The target is a DUF1893 domain-containing protein from Bacteroides.

Target sequence: MYQADSAFMKGAAIADKVIGKGAAALMVLGGFKTVYADIISTPALALLCEAGIETTFAQEVPHIINRDKTGWCPLETACMELNTVEEMYPVIQNFISRIRAK

Starting binder sequence: SRLRYLKFFDENGNFLFYAVIDEEDGEYFLLDKNKKRIVEYPSDDKEIAEGAFEFIKLLMGSPYN

Here is the predicted structure of the unmutated complex.
């Protein structure tokens, strides 16, 4: 894994009930090996699979219904039109830098 | 309060802890397998617990706090 020295959850696994694109991007960045979901969106699943993360789910949906984009969760908004971890990586790093600069 | 529960496992698939997030105020903490609040995590798992806290902070997106 080429980002192992920045992976704060290296090799761990996580279970979350509903996983959307934003959470999936963070799971890739964190270095999780395995993800379990009850419900996962198609874009989230694509991110995890492209990163080589083992993913188990009960239901795949085209998008997370009723998961609103709010002003306090701008990462999902910033990644809304992106489709690959390669595209999202600079956006995520910029977002993390802006959160920590305060 | 609206609570979100996450489960974390080590690389061998062994249960580590729950993380509980109060999505209304952004407070969070860890629970053991019996859902008792963990006040001090054993040194053997401290690094992964600290990683879980970092992940939770990023997930909640709370830069204004």
């Amino acid at each position: 894994m080429y980002q192992a020295d920045s992976a704060f959850m290296k090799g761990a696994a996580i279970a979350d009930k509903v996983i959307g694109k934003g959470a999936a991007a963070l799971m890739v960045l964190g270095g999780f090996k395995t993800v379990y979901a009850d419900i996962i969106s198609t874009p989230a699943l694509a991110l995890l699979c492209e990163a080589g993360i083992e993913t188990t789910f009960a239901q795949e949906v085209p998008h997370i219904i009723n998961r609103d984009k709010t002003g306090w969760c701008p990462l999902e908004t910033a990644c809304m039109e992106l489709n690959t971890v390669e595209e999202m990586y600079p956006v995520i790093q910029n977002f993390i830098s802006r959160i920590r600069a305060k | 309060s609206r609570l979100r529960y996450l489960k974390f496992f080590d690389e061998n698939g062994n249960f580590l802890f729950y993380a509980v997030i109060d999505e209304e105020d952004g407070e969070y903490f860890l629970l053991d397998k019996n859902k008792k609040r963990i006040v001090e995590y054993p040194s053997d798992d401290k690094e992964i617990a600290e990683g879980a806290f970092e992940f939770i902070k990023l997930l909640m997106g709370s830069p204004y706090n």

All structures and binding outcomes described here were predicted by computation, and none was measured.

## Variant 1: Gly51Tyr

Gly51Tyr was predicted to diminish affinity relative to the starting design, which served as the baseline. Gly51, in the binder's helix, had only grazed target Phe8 and Met9. Tyrosine packed against both, reached target Phe32 and hydrogen-bonded to the backbone of target Leu26. However, the binder shifted: its Glu54 and Phe55 lost target Phe8, and its own Phe8 lost target Met9. The large ring probably made its contacts by displacing its neighbours.

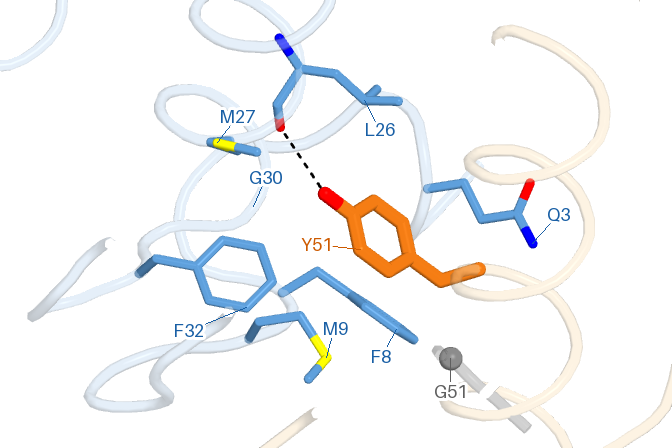
Gly51Tyr near target Phe8, Met9, Leu26 and Phe32, with the old side chain in gray, the new one in orange and target residues in blue. Each close-up shows one of several predicted models, with close polar atoms joined by dashes; the discussion ignores those that don't recur across predictions.

## Variant 2: Lys7Tyr

The sequence containing Lys7Tyr bound the target about as tightly as the baseline in the prediction. Position 7 lay in the binder's first strand, where lysine and tyrosine alike packed on target Ala15 and formed a backbone hydrogen bond with it. Such a bond uses main-chain atoms, so it can survive a very different side chain.

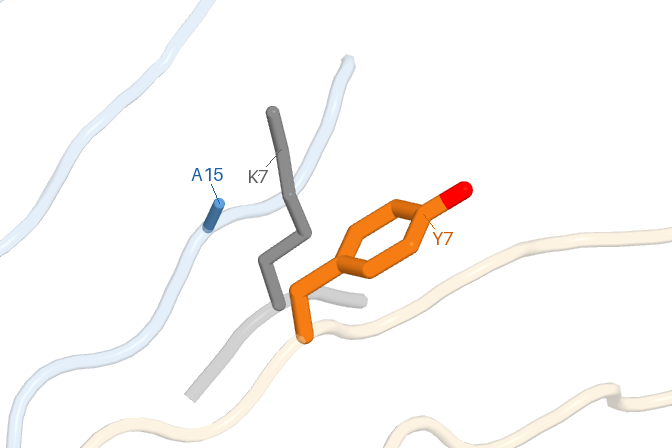
Lys7Tyr beside target Ala15.

## Variant 3: Arg4Met and Phe9Tyr

With Arg4Met and Phe9Tyr, both in the first strand, the computed affinity for the target fell. Tyr9 preserved the phenylalanine's backbone hydrogen bond to target Ala13 and its packing on target Ala13 and Tyr36. Uncharged Met4, however, gave up the arginine's salt bridge to target Asp16 and found no stable partner. That loss was the likelier cause, although neither substitution was tested alone.

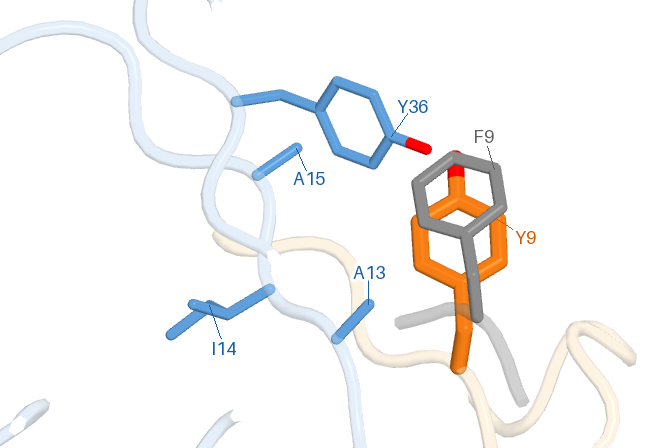
Phe9Tyr with target Ala13, Ile14, Ala15 and Tyr36.

## Variant 4: Pro63Ala

With Pro63Ala, predicted binding held steady. In the loop after the binder's helix, proline had packed on target Ile99, whereas alanine merely brushed target Cys73. Neighbouring binder Ser62 picked up target Leu75. This tail seemed able to trade one peripheral contact for another at little cost.

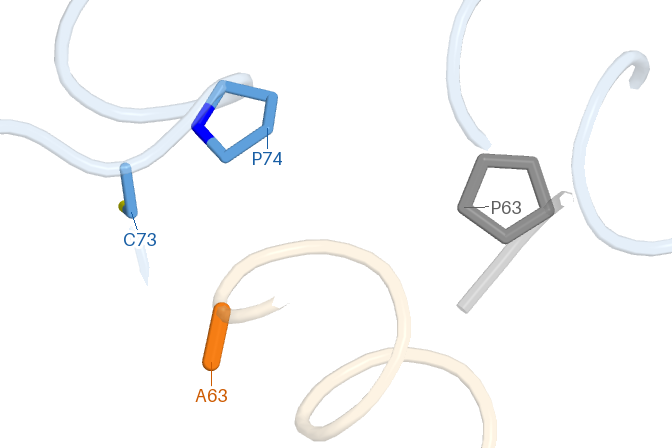
Pro63Ala near target Cys73 and Pro74, with the old binder superimposed on the new pose.

## Variant 5: Lys7Arg

Lys7Arg seemed to leave the modelled affinity intact. Arginine retained the strand's backbone hydrogen bond and packing with target Ala15. One long, positive side chain had replaced another, and neither formed a salt bridge with the target.

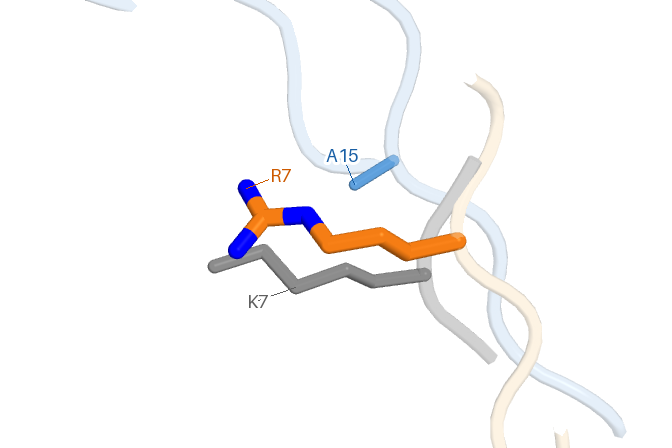
Lys7Arg next to target Ala15.

## Variant 6: Glu11Asp

The binder carrying Glu11Asp was predicted to hold the target with essentially unchanged tightness. Both residues, in the loop following the binder's first strand, rested against target Gly11. Shortening the side chain by one carbon preserved its charge and this contact.

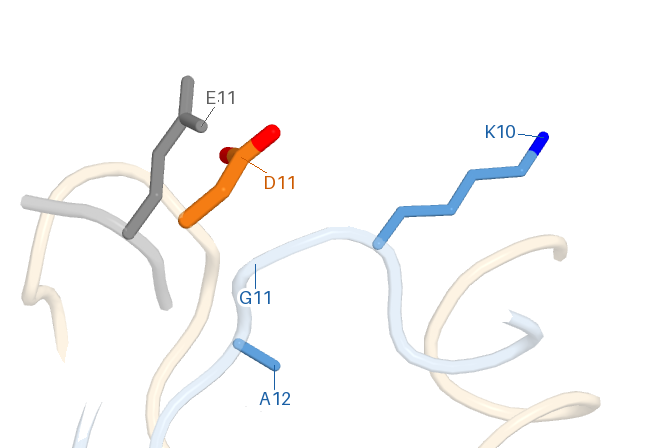
Glu11Asp with target Lys10, Gly11 and Ala12.

## Variant 7: Met60Gln

With Met60Gln, the expected affinity stayed about where it was. Met60, late in the binder's helix, had no lasting contact with the target, and glutamine only skimmed target Pro74. There was apparently little hydrophobic packing for a polar residue to spoil.

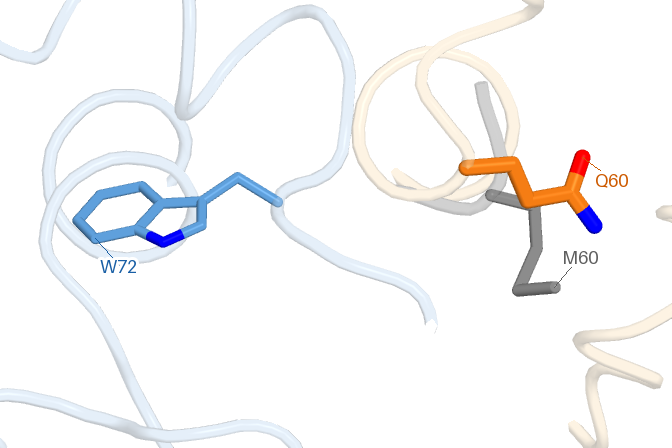
Met60Gln near target Trp72.

## Variant 8: Leu59Asp and Pro63Ala

With Leu59Asp and Pro63Ala together, predicted binding weakened. Leu59, in the binder's helix, had packed on target Ala23 and Leu26. Aspartate lost both and lay close to the like charge of target Asp16, while Ala63 lacked the proline's contact with target Ile99. The pose moved, and binder Glu54 lost its salt bridge to target Arg100.

Because Pro63Ala alone had been neutral, the aspartate was the probable cause. A carboxylate is costly to bury against nonpolar residues, especially near another negative charge.

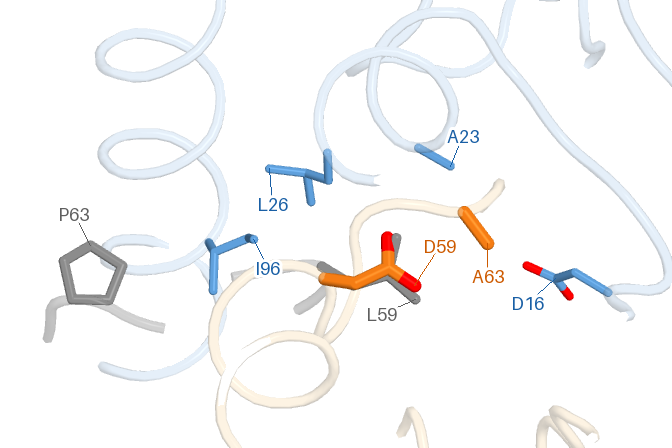
Leu59Asp and Pro63Ala with target Asp16, Ala23, Leu26 and Ile96, the old binder overlaid on the new pose.

## Variant 9: Leu3Tyr and Glu23Tyr

Leu3Tyr and Glu23Tyr together appeared to enhance the computed affinity. Neither position 3, in the binder's first strand, nor position 23, in a loop, touched the target consistently before or after. Elsewhere, binder Ile48 gained target Ala12, and binder Asn65 packed on target Val18 and formed a backbone hydrogen bond with target Ala23. Binder Leu59 lost target Ala23 and Leu26.

These contacts did not explain how the tyrosines helped, or which mattered. Both were carried forward in the new baseline.

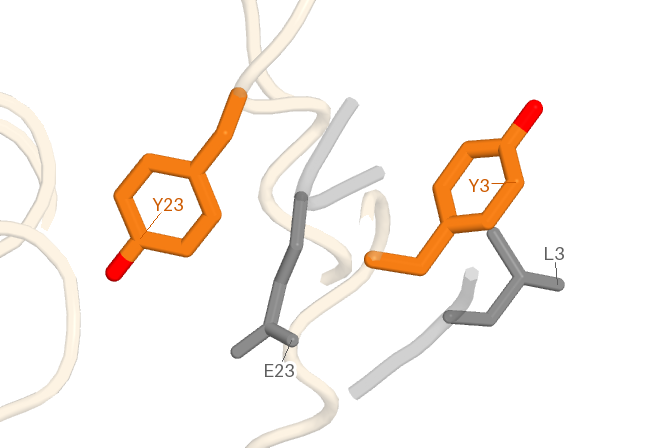
Leu3Tyr and Glu23Tyr, with no target residue close enough to be drawn.

## Variant 10: Leu6Ile

The sequence containing Leu6Ile was predicted to bind more loosely than the new baseline. Leu6, in the binder's first strand, had packed on target Asp16, and isoleucine added target Ile14. Yet binder Glu54 and Leu58 lost target Phe8, and binder Asn65 lost target Val18. Isoleucine is the same size as leucine but branches nearer the backbone, so shape seemed to matter here.

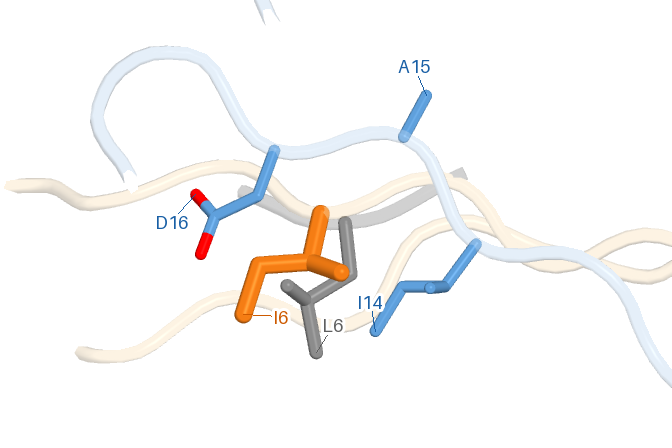
Leu6Ile against target Ile14, Ala15 and Asp16.

## Variant 11: Leu6Tyr

With Leu6Tyr, the modelled affinity fell sharply. Tyrosine also added target Ile14 to the leucine's contact with target Asp16. Along the binder's helix, Leu59 regained target Ala23 and Leu26, but Ile48, Ala52 and Glu54 lost target Ala12, Met9 and Phe8, respectively. As with isoleucine, a different shape on the strand may have unsettled the helix, with the ring's bulk adding to the penalty.

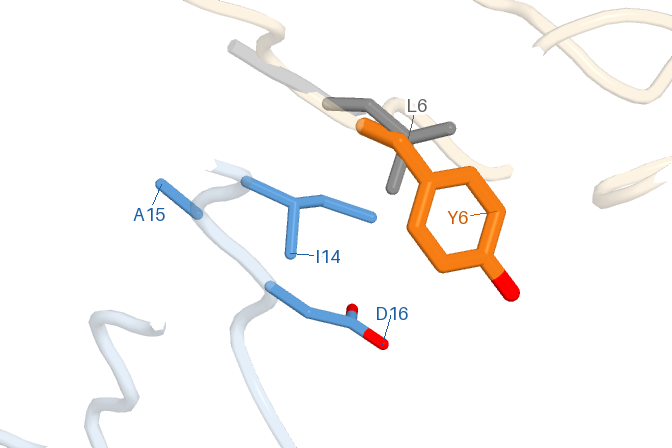
Leu6Tyr against target Ile14, Ala15 and Asp16.

## Variant 12: Leu6Ala and Ala52Phe

With Leu6Ala and Ala52Phe, binding weakened in the prediction. Ala6 touched target Ile14 as well as Asp16, while helix position 52 exchanged target Met9 for target Phe8. Binder Ile48 and Glu54 lost contacts around target Phe8, Met9 and Ala12, and later helix residues found new ones at target Gly30, Tyr89 and Ile96. A gap at position 6 or crowding at 52 could have been responsible; the pair did not distinguish them.

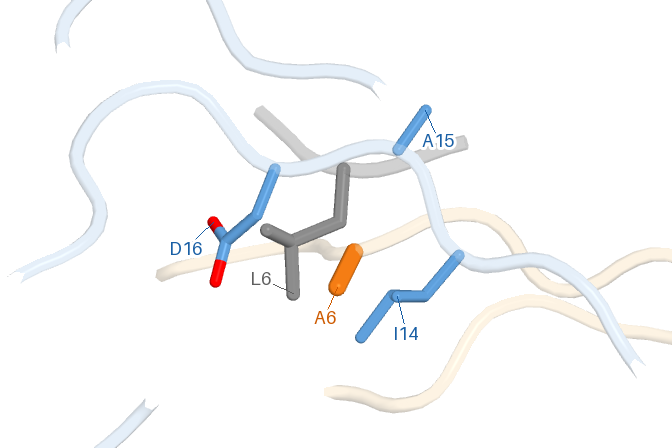
Leu6Ala beside target Ile14, Ala15 and Asp16.

## Variant 13: Phe55Ile

Phe55Ile was predicted to leave affinity largely intact. From the binder's helix, Phe55 had reached a hydrophobic patch made of target Phe8, Ile14, Leu26, Met27 and Phe32. The smaller isoleucine kept target Phe8 and Phe32, lost the others and added target Met9. Nonpolar packing thus seemed sufficient here without an aromatic ring. The baseline kept its phenylalanine.

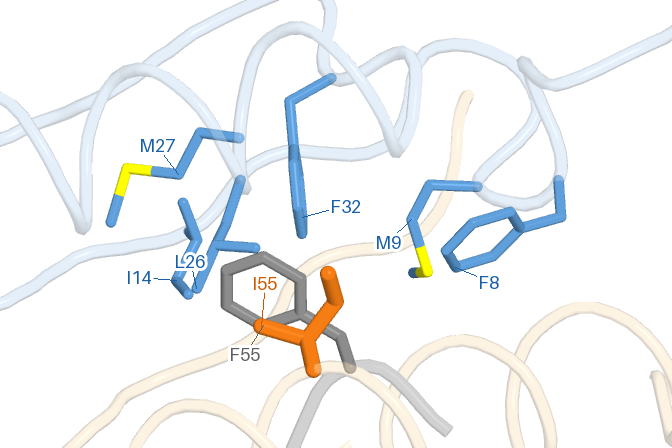
Phe55Ile among target Phe8, Met9, Ile14, Leu26, Met27 and Phe32.

## Variant 14: Lys7Val

The sequence containing Lys7Val bound the target more tightly in the prediction. In the current baseline, Lys7 made only the backbone hydrogen bond to target Ala15; valine kept it and restored side-chain packing there. The pose shifted, and binder Leu59 recovered target Ala23 and Leu26, while binder Asn65 lost target Val18.

Tyrosine and arginine had also packed on target Ala15 without benefit, albeit in the earlier baseline. Valine's advantage may therefore have come from its compact, beta-branched shape, which favors a strand conformation. The baseline now included Val7.

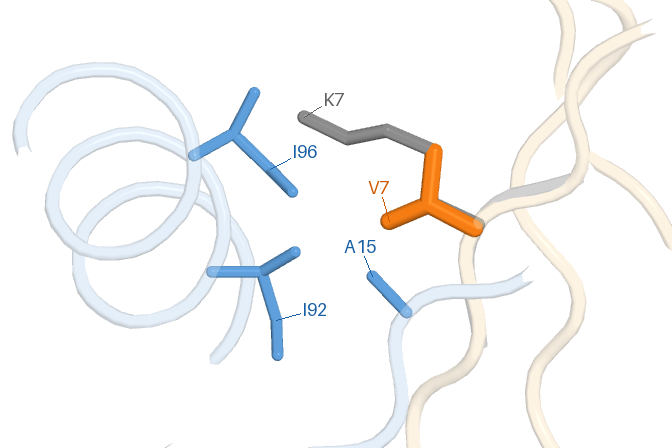
Lys7Val with target Ala15, Ile92 and Ile96, the old binder superimposed on the new pose.

## Variant 15: Asp10Phe and Leu58Arg

With Asp10Phe and Leu58Arg, the expected affinity dropped steeply. Asp10, in a binder loop, had lightly touched target Gly11, Ala12 and Ala13, and Leu58, in the helix, had packed on target Phe8 and Leu26. The variant could not be placed reliably on the target, so its contacts were unknown. Arginine may have brought charge into the hydrophobic patch, or phenylalanine may have distorted the loop.

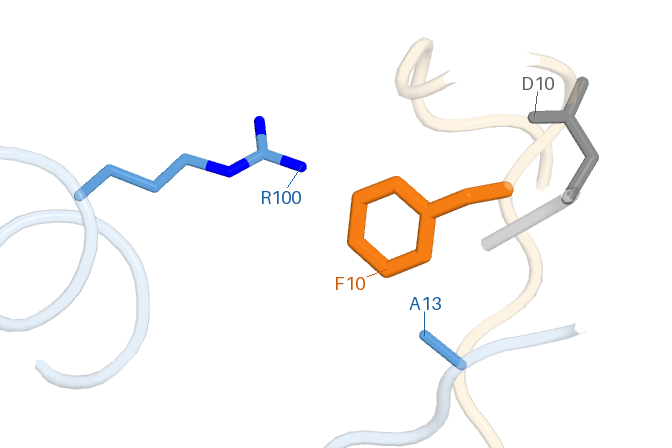
Asp10Phe near target Ala13 and Arg100, with the variant overlaid on the earlier design's pose.

## Variant 16: Ile48Tyr

With Ile48Tyr, computed binding weakened. Ile48, early in the binder's helix, had only grazed target Met9 and Ala12. Tyrosine packed on target Phe8 and hydrogen-bonded to its backbone, but the pose changed. Binder Ala52 lost target Met9, binder Leu58 lost target Phe8, and binder Asn65 lost a backbone hydrogen bond to target Gly20. As at position 51, a large ring seemed to cost more in overall fit than it gained locally.

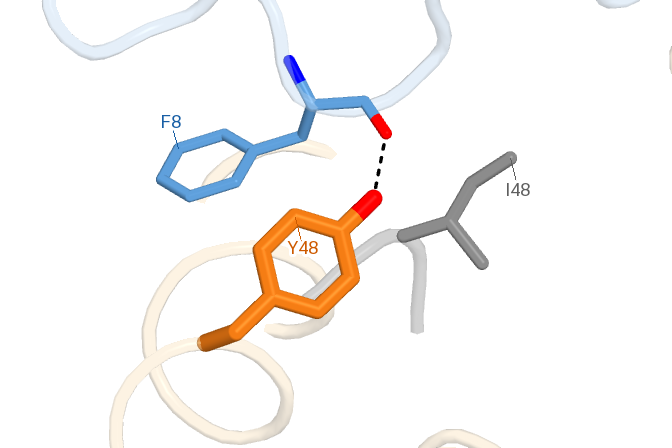
Ile48Tyr beside target Phe8, with the old binder laid over the new pose.

## Variant 17: Lys35Gly and Phe55Pro

Lys35Gly and Phe55Pro were predicted to diminish affinity greatly. Glycine removed a binder loop's packing on target Tyr89. Pro55 kept only target Leu26 of the phenylalanine's partners, meeting target Leu29 and Tyr89 instead. The pose shifted, with binder Ala52 leaving target Met9 and binder Glu54 and Leu58 leaving target Phe8.

Isoleucine had been tolerated at position 55, but proline lacks the backbone NH needed for helical hydrogen bonding. A distorted helix was plausible, though the glycine's share remained unknown.

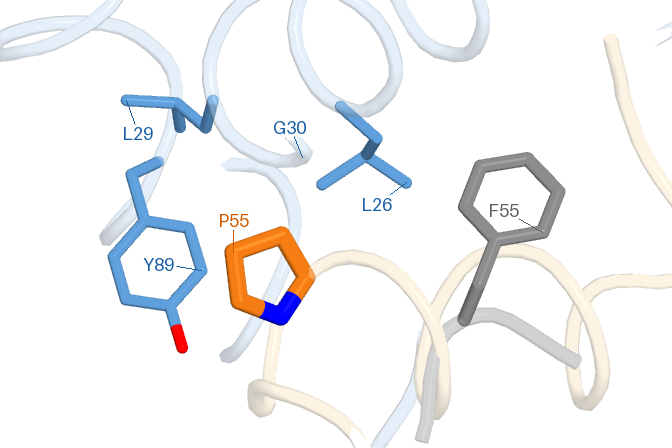
Phe55Pro with target Leu26, Leu29, Gly30 and Tyr89, the old binder overlaid on the new pose.

## What the predictions favored

The best design was variant 14, combining Leu3Tyr, Lys7Val and Glu23Tyr. It was predicted to bind far better than the starting design, with a confidently modelled interface.

Final binder sequence: SRYRYLVFFDENGNFLFYAVIDYEDGEYFLLDKNKKRIVEYPSDDKEIAEGAFEFIKLLMGSPYN

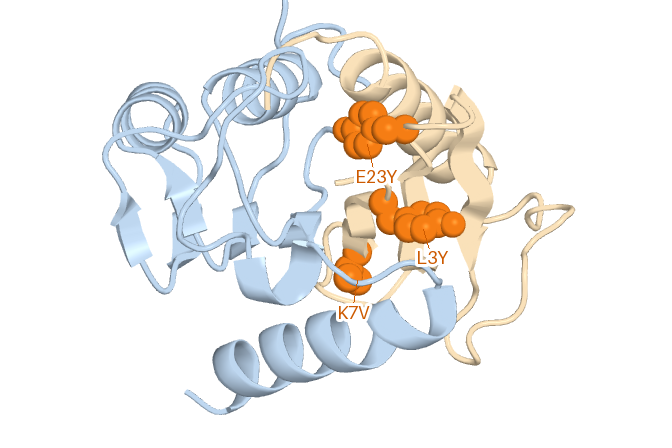
The final complex, with the target in pale blue, the binder in pale orange and side chains that differ from the start as orange spheres.

The predictions favored a binder strand paired with the target's strand, through backbone hydrogen bonds from binder positions 7 and 9 to target Ala15 and Ala13. Valine did best of the residues tried at 7, and leucine at 6. Binder Phe8 supplied hydrophobic packing on target Met9, Ile14 and Phe32, while a positive residue at 4 complemented target Asp16. Tyrosines at binder positions 3 and 23 helped as a pair, and in the final complex they touched target Asn83 and Arg67, respectively.

On the binder's helix, the predictions favored nonpolar side chains facing the patch around target Phe8, Leu26 and Phe32: phenylalanine or isoleucine at 55, and leucine at 58 and 59. Binder positions 11, 60 and 63 tolerated the changes tried. Tyrosine at binder position 6, 48 or 51 was disfavored despite the contacts it added. On the less direct evidence of paired substitutions, the predictions also argued against charge at 58 or 59, proline at 55, bulk at 52 and loss of the salt bridge at 4.